An acidic patch beside an exposed tryptophan poses a double problem: a binder must cover greasy surface while giving nearby carboxylates partners as good as the water they lose. The site in question belongs to an SRPBCC domain-containing protein from Pseudomonadota, and the binder was a nanobody.

Target sequence: MEFFAQVPAPAATPEQLQTLLTIADLPRWCASLYAVRRANGQRGEIETLWGVFEVTREPIRGGVRFSLPGCPNAFTWSVTTGLPPEPGTIVVHATINRTGHDPDFIESIETFVSDWGTGLRQGLTG

Starting nanobody: QVQLVETGGGLVQPGGSLRLSCTASGFTISRNAMTWYRQAPGKQRELVAVIFRRGTYVNYTDSVRGRFTISRDNTKNMVYLQMNSLKPEDTAVYYCNVRGNTSWGQGTQVTVSS

Co-folded model of the target and the binder:
């Protein structure tokens, strides 16, 4: 399943996202990410609305990808900009390895991408 | 305004059980994910368990998985933590919280000792 949030941000660049969106700063960008227990380079451990997970970070074309490698749903999300067909738009894209799931869980992912959208709007307009 | 009151703590022997309750007032829990945390002396507060709005998604930190059960009663505006097979390492003040809110109740003390 796929989940999206989009944020108009014509001044945002891929390099900006790669600089700002670190594991240590995740709670500043997304309210569903409660706290960082540790961060070391491209790996960390975070408290989330789903519990405690290891998180990995990967710079990618357009921005950054984060993954929860211990998640049984293979949860991953990316935050990218500067890409066709709408290069002035930041896209938050999240996926799980199922075509359906518990409605409680599905609603939580919808909340997660919406919180990313809110955090990006607030943090990039300042 | 928003208040969370934790009850049900106490002194128990290793292997014993306790059931914690969290009563919410000033808001309804039915639209919120709820979380139990704990804080042992000299340590940082840590996440223990989470439960989603409908109570069908739950998760636990590894040290309590299989021993603790989180549940909720939205009609009573309450969240519970059933703690079985208690160990001395579970000794802490236990707090409930709404979706990572920074406002905390007083908590309830759980002490596991022989």
């Amino acid at each position: 399943m796929e989940f999206f949030a989009q944020v108009p941000a014509p001044a945002a660049t891929p390099e900006q996202l790669q600089t700002l969106l670190t594991i240590a700063d995740l709670p500043r960008w997304c309210a569903s990410l409660y706290a960082v227990r540790r961060a070391n380079g491209q790996r960390g451990e975070i408290e989330t609305l789903w519990g405690v997970f290891e998180v990995t970070r990967e710079p990618i074309r357009g921005g950054v990808r984060f993954s929860l490698p211990g998640c049984p749903n293979a949860f991953t999300w990316s935050v990218t900009t500067g890409l066709p067909p709408e290069p002035g738009t930041i896209v938050v894209h999240a996926t799980i390895n199922r075509t359906g799931h518990d409605p409680d869980f599905i609603e939580s992912i919808e909340t997660f991408v919406s919180d990313w959208g809110t955090g990006l709007r607030q943090g990039l307009t300042g | 305004q928003v208040q969370l009151v934790e009850t049900g703590g106490g002194l128990v022997q290793p292997g014993g059980s306790l059931r914690l309750s969290c009563t919410a007032s000033g808001f309804t829990i039915s639209r919120n994910a709820m979380t139990w945390y704990r804080q042992a002396p000299g340590k940082q507060r840590e996440l223990v368990a989470v439960i989603f709005r409908r109570g069908t998604y739950v998760n636990y930190t590894d040290s309590v998985r299989g021993r603790f059960t989180i549940s909720r009663d939205n009609t009573k505006n309450m969240v519970y933590l059933q703690m079985n097979s208690l160990k001395p390492e579970d000794t802490a003040v236990y707090y409930c919280n709404v979706r990572g809110n920074t406002s905390w109740g007083q908590g309830t003390q759980v002490t596991v000792s022989s």

All structures and outcomes here are model predictions, and experiments might disagree. Residues are numbered sequentially along each chain, without an antibody numbering scheme.

At the start, the nanobody's CDR2 spanned target Trp50 and the acidic Asp102, Asp104 and Glu107. Framework Leu47 lay against target Glu47, Gly51 and Val52, while CDR3 reached target Tyr34 and Asp115. Each design was made from, and compared with, the best so far, called the reference. Mutated residues are always the binder's, and their contact partners the target's.

## Design 1: F52I/R53K/G55D

In CDR2, Phe52 rested against target Leu49, Trp50, Asp104, Phe105 and Ser108, Arg53 formed a salt bridge with Glu107, and the Gly55 backbone hydrogen-bonded to Asp104. The F52I/R53K/G55D variant was predicted to bind far less tightly than the reference. Ile52 kept only Trp50, Lys53 lay against Asp104, and Asp55 found no lasting partner. Lost packing and an added negative charge were both plausible causes.

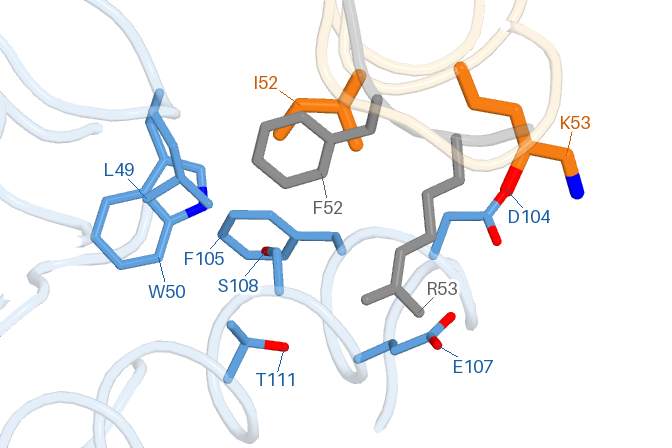
F52I and R53K near target Leu49, Trp50, Asp104 and Glu107, with old side chains gray, new ones orange and target residues blue. The close-ups each come from a single predicted structure, whose polar contacts are dashed; the text goes by what most predictions agree on, which may be fewer bonds.

## Design 2: Y57F/R99Y/G100N

Tyr57 of CDR2 lay on target Trp50 and Phe105. In CDR3, Arg99 touched Tyr34 and paired with Asp115, while Gly100 had no steady partner. In silico, Y57F/R99Y/G100N lowered affinity sharply. The complex could not be modelled with confidence, so losing the Arg99 charge was only one possible explanation.

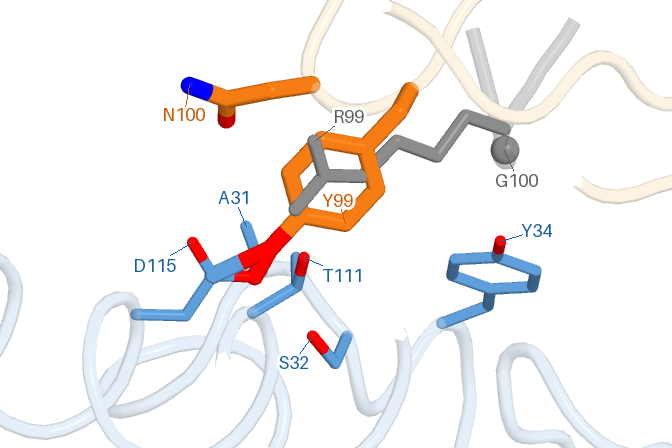
R99Y and G100N near target Tyr34 and Asp115.

## Design 3: R53Y

R53Y alone replaced the arginine that paired with target Glu107. As modelled, the mutant looked like a wash. Tyr53 leaned on Asp104 and Glu107 and hydrogen-bonded to Thr111, apparently making up for the salt bridge.

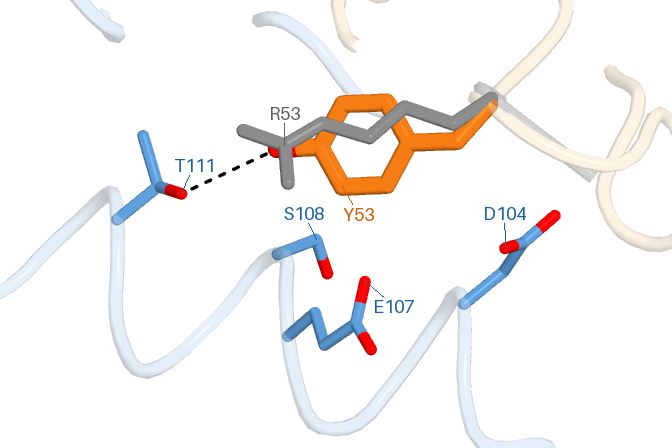
R53Y near target Asp104, Glu107 and Thr111.

## Design 4: R54N/G55Y

Both Arg54 and Gly55 made backbone hydrogen bonds to target Asp104, and Arg54 also paired with Glu107. Modelled in the complex, R54N/G55Y seemed no different as a binder. Asn54 only grazed Asp104, and Tyr55 made no stable contact. The contacts did not explain why these losses cost so little.

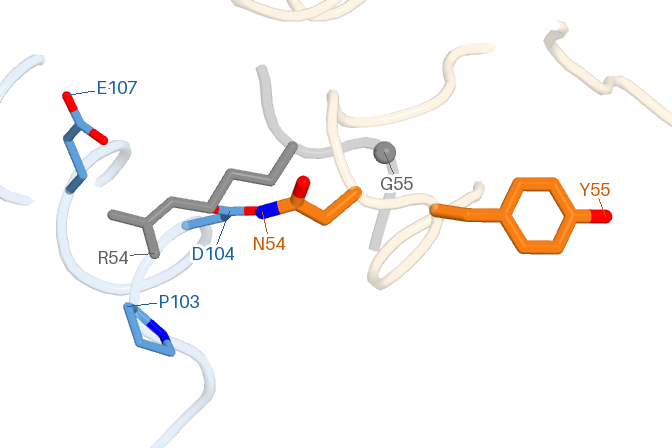
R54N and G55Y near target Pro103, Asp104 and Glu107.

## Design 5: T35Y/Y57R/G100N

Thr35 of CDR1 brushed target Tyr34, Tyr57 covered Trp50 and Phe105, and Gly100 was unengaged. With T35Y/Y57R/G100N present, the binder's hold was expected to loosen greatly. No reliable pose emerged. Replacing an aromatic ring with a charge beside two target aromatics may have hurt, but the other mutations could also have been responsible.

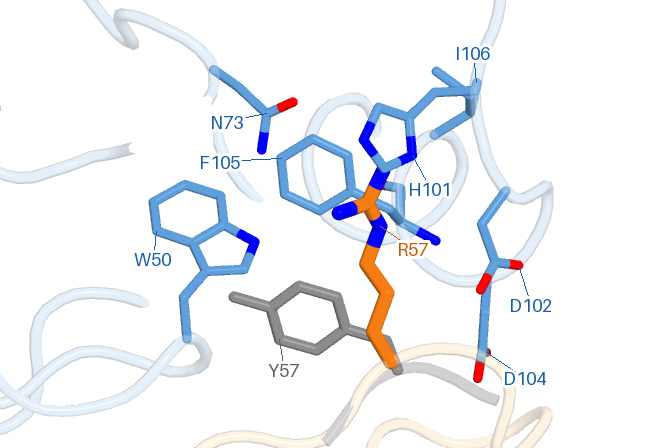
Y57R, laid onto the earlier design's pose, near target Trp50 and Phe105.

## Design 6: R53G/G100R

R53G removed the side chain paired with target Glu107, and G100R added one where CDR3 had no steady contact. Compared with the reference, this binder showed a gain in predicted affinity, and it became the new reference.

Arg100 hydrogen-bonded to the backbone of target Pro27, Cys30 and Leu33 and lay against Pro27, Ala31 and Tyr34. Gly53 merely skimmed Asp104, and binder Arg99 left Tyr34. A guanidinium group can donate to several carbonyls at once, which suggested a source for the gain, although the two mutations were not separated here.

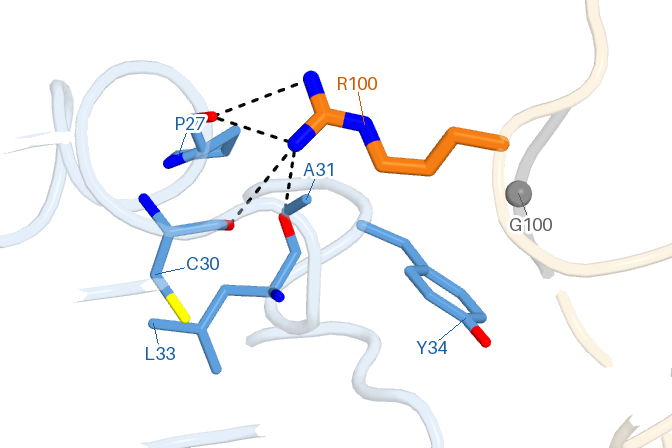
G100R near target Pro27, Cys30, Ala31, Leu33 and Tyr34.

## Design 7: T56S

T56S trimmed a methyl group from a CDR2 residue that hydrogen-bonded to target Asp102. Taken alone, it was predicted to bind about as tightly as the reference. Ser56 kept that bond, suggesting that the methyl contributed little.

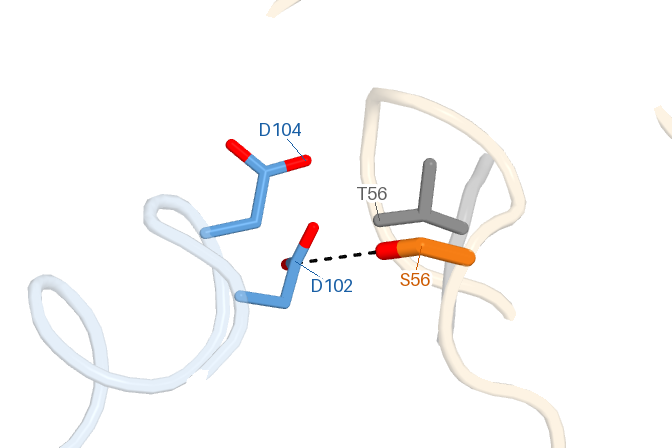
T56S near target Asp102 and Asp104.

## Design 8: G55L/R99K/R100H

Gly55 now only skirted target Asp104, Arg99 paired with Asp115, and Arg100 held the backbone of Pro27, Cys30 and Leu33. In silico, G55L/R99K/R100H reduced affinity steeply. Leu55 touched Asp102, and Lys99 kept the salt bridge while adding Ser32 and Leu49. His100 reached Ala31 and Asp115 but made none of arginine's backbone bonds, a plausible cause among several changes.

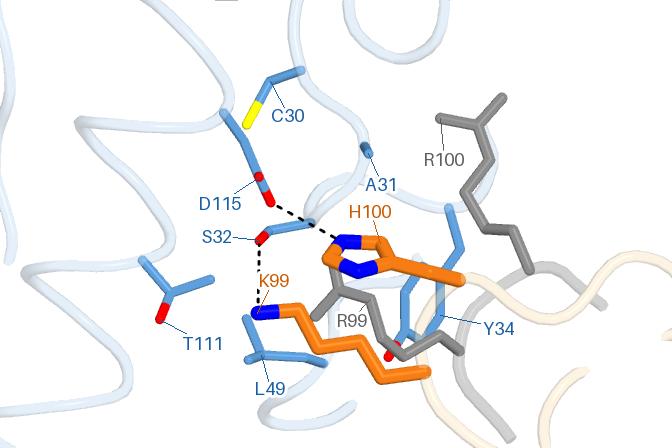
R100H and R99K near target Ala31, Ser32, Leu49 and Asp115.

## Design 9: G55D

G55D alone put a carboxylate on the glycine at the edge of target Asp104. By prediction, this was a long step backward. Asp55 made a backbone hydrogen bond to Asp102 but brought the two negative charges close together, and binder Phe52 lost Leu49, Asp104 and Ser108. Repulsion probably unsettled the loop, outweighing the new bonds.

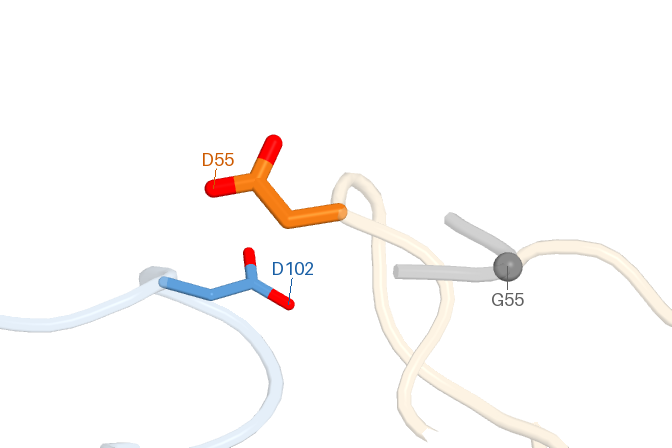
G55D near target Asp102, with the old binder laid onto the new pose.

## Design 10: N32S/F52Q/T56S

Asn32 of CDR1 had no regular partner, Phe52 lay against target Leu49, Trp50, Asp104 and Ser108, and Thr56 bonded to Asp102. In the modelled complex, N32S/F52Q/T56S seemed a stronger binder, and all three mutations were carried forward.

Gln52 hydrogen-bonded to the Leu49 backbone while still touching Asp104 and Ser108. Ser56 bonded to both Asp102 and Asp104, and Ser32 stayed unengaged. Binder Val50 picked up Leu49 and Gly51, although a few polar contacts elsewhere were lost. An amide may suit this partly polar spot better than a phenyl ring. T56S alone had been neutral, but neither other mutation was isolated.

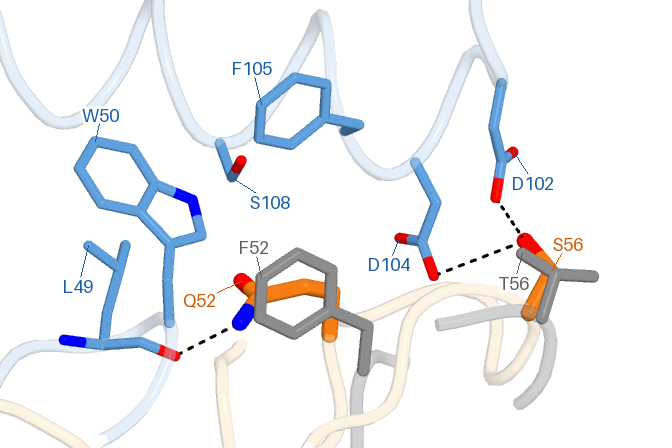
F52Q and T56S near target Leu49, Asp102, Asp104 and Ser108.

## Design 11: R54H/N59L

Arg54 touched target Pro103 and Asp104 and paired with Glu107, while Asn59 of CDR2 hydrogen-bonded to the Trp50 backbone. With R54H/N59L in place, the computed hold weakened drastically. There was no trustworthy pose to inspect. Since Arg54 had been replaced without penalty in design 4, suspicion fell on Leu59, whose side chain cannot hydrogen-bond.

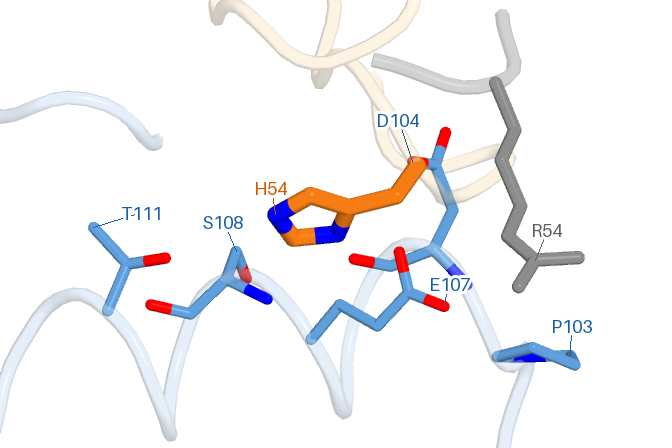
R54H, laid onto the earlier design's pose, near target Pro103, Asp104 and Glu107.

## Design 12: S56Y

S56Y put a large ring in place of the serine that bonded to target Asp102 and Asp104. Against the reference, it showed essentially no change in predicted affinity. Tyr56 kept the backbone bond to Asp104 and spread over Asp102, Pro103 and Asp104, so packing apparently substituted for the side-chain bonds.

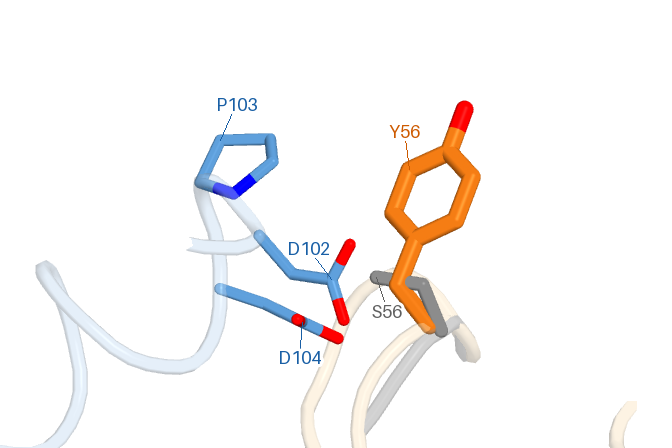
S56Y near target Asp102, Pro103 and Asp104.

## Design 13: R31S/Q52N/R100L

Arg31 of CDR1 grazed target Glu107, and Gln52 bonded to the Leu49 backbone. In this reference's model, Arg100 touched only Ala31. The R31S/Q52N/R100L variant was expected to bind much less tightly. Its placement was too uncertain to read. The shorter Asn52 might have fallen short of Leu49, and two positive charges were gone as well.

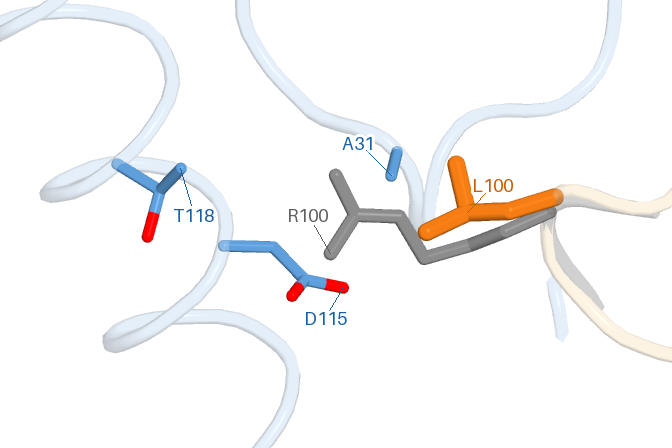
R100L, laid onto the earlier design's pose, near target Ala31 and Asp115.

## Design 14: R100L

R100L now came alone, replacing the arginine that rested on target Ala31. In silico, it cut affinity severely. Leu100 touched Pro27, the pose shifted, and binder Leu47 lost Gly51 and Val52. Arg100 thus seemed to matter more than its one contact implied, perhaps by anchoring the pose through charge or hydrogen bonds, which leucine cannot offer.

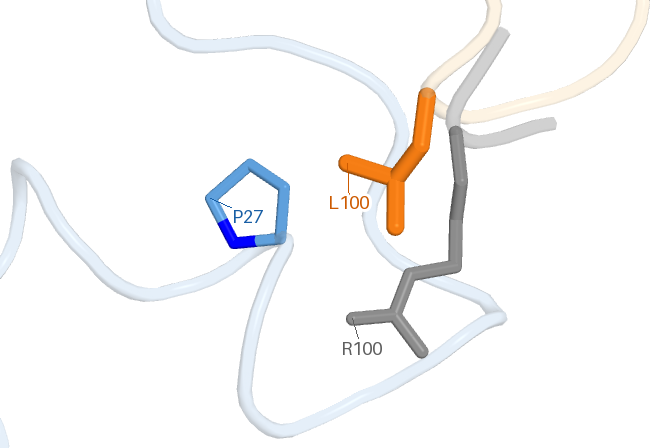
R100L near target Pro27, with the old binder laid onto the new pose.

## Design 15: R54Y/N59Q/R99P

Arg54 paired with target Glu107, Asn59 bonded to the Trp50 backbone, and Arg99 paired with Asp115. In the prediction, R54Y/N59Q/R99P looked like a major setback. No dependable pose was found, and blame could not be assigned. Both salt bridges were forfeited, and proline may also have distorted CDR3.

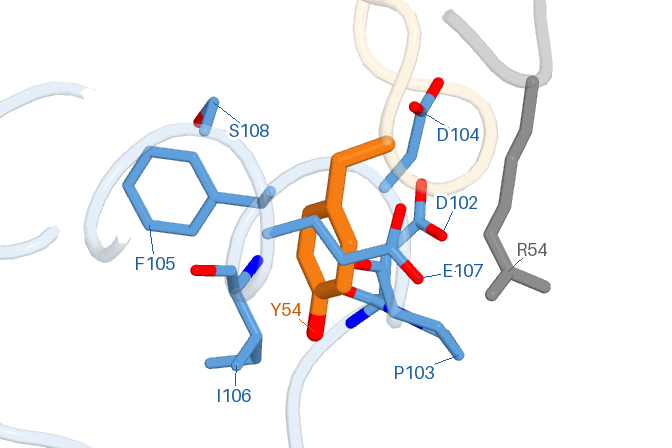
R54Y, laid onto the earlier design's pose, near target Pro103, Asp104 and Glu107.

## Design 16: G53R

G53R restored the original arginine where glycine offered only a backbone bond to target Asp104. Modelled with the target, it appeared to be a stronger binder and became the reference. Arg53 kept that bond, lay against Glu107 and regained the salt bridge. Either the added contact or a less flexible loop could have helped. In hindsight, the gain in design 6 probably came from Arg100.

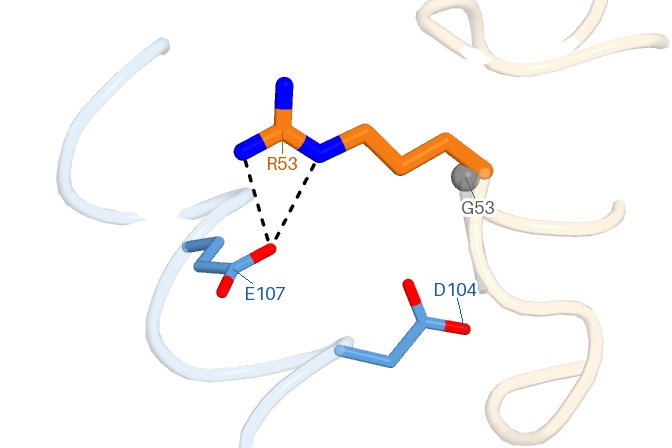
G53R near target Asp104 and Glu107.

## Design 17: Y57N/R100F

Tyr57 covered target Trp50, Asp104 and Phe105, while Arg100 again bonded to the backbone of Pro27 and Leu33. With Y57N/R100F, the predicted hold slackened greatly. Asn57 kept Asp104 but lost both aromatics, and Phe100 found no steady partner. Two separate footholds had gone, and either loss might have sufficed.

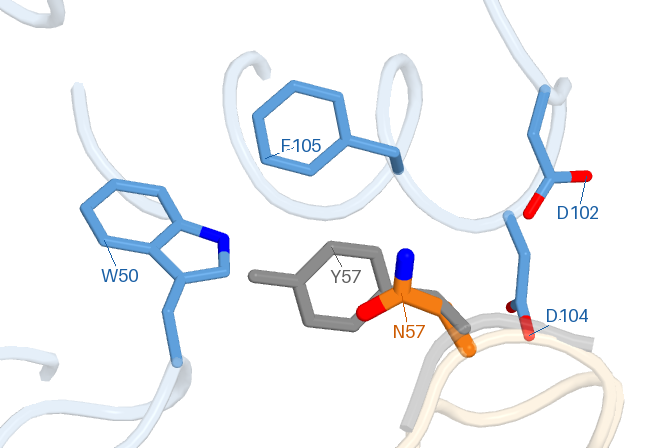
Y57N near target Trp50, Asp104 and Phe105.

## Design 18: R53N

R53N replaced the arginine that bonded to target Asp104 through its backbone and paired with Glu107. Relative to the reference, computed affinity was about unchanged, so Arg53 stayed. Asn53 kept only the backbone bond. Like Tyr53 earlier, it suggested that the salt bridge was dispensable, and that arginine's edge over glycine may have come from restraining the loop.

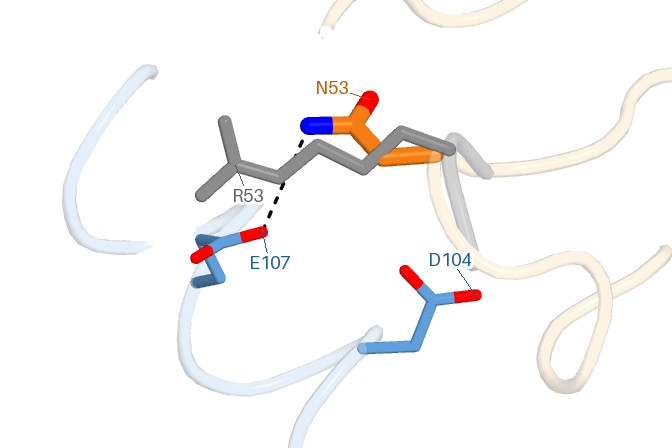
R53N near target Asp104 and Glu107.

## The resulting nanobody

Design 16 was the best overall, with a confidently modelled interface and far stronger predicted binding than the start. It carried N32S/F52Q/T56S/G100R, with Arg53 restored.

Final sequence: QVQLVETGGGLVQPGGSLRLSCTASGFTISRSAMTWYRQAPGKQRELVAVIQRRGSYVNYTDSVRGRFTISRDNTKNMVYLQMNSLKPEDTAVYYCNVRRNTSWGQGTQVTVSS

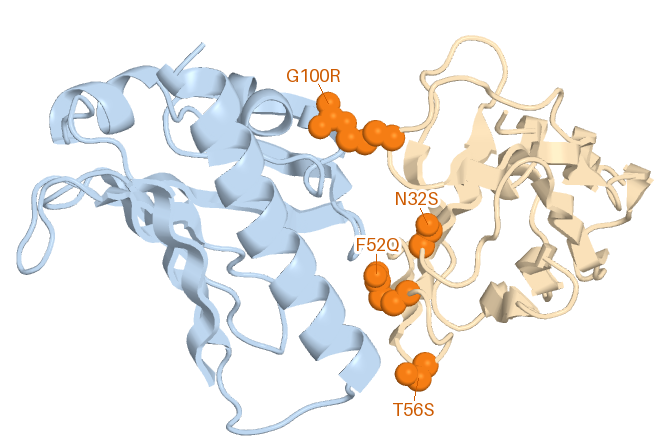
The whole final complex, with the target pale blue, the binder pale orange and side chains that differ from the start as orange spheres.

## What this target wants

The predictions favored arginine at binder position 100, where it could donate hydrogen bonds to the target backbone at Pro27 and Leu33. Leucine alone was very costly there, and designs carrying histidine, phenylalanine or asparagine fared badly too.

Around target Leu49 and Trp50, they favored mixed packing and hydrogen bonding: binder Leu47 and Val50 for nonpolar contact, Gln52 and Asn59 for the target backbone, and Tyr57 over Trp50 and Phe105. Binder Arg99 supplied the charge opposite Asp115. The evidence here was weaker, since positions 52, 57, 59 and 99 changed only alongside other mutations, and 47 and 50 never changed.

At the acidic patch, binder residues 53 to 57 all engaged target Asp104 through their backbones, and side chains had more freedom. Position 53 accepted arginine, tyrosine or asparagine, with glycine predicted to be weaker than arginine, and position 56 accepted serine, threonine or tyrosine. The predictions argued most clearly against a negative charge at binder position 55, beside target Asp102, and against a hydrophobic replacement for Arg100.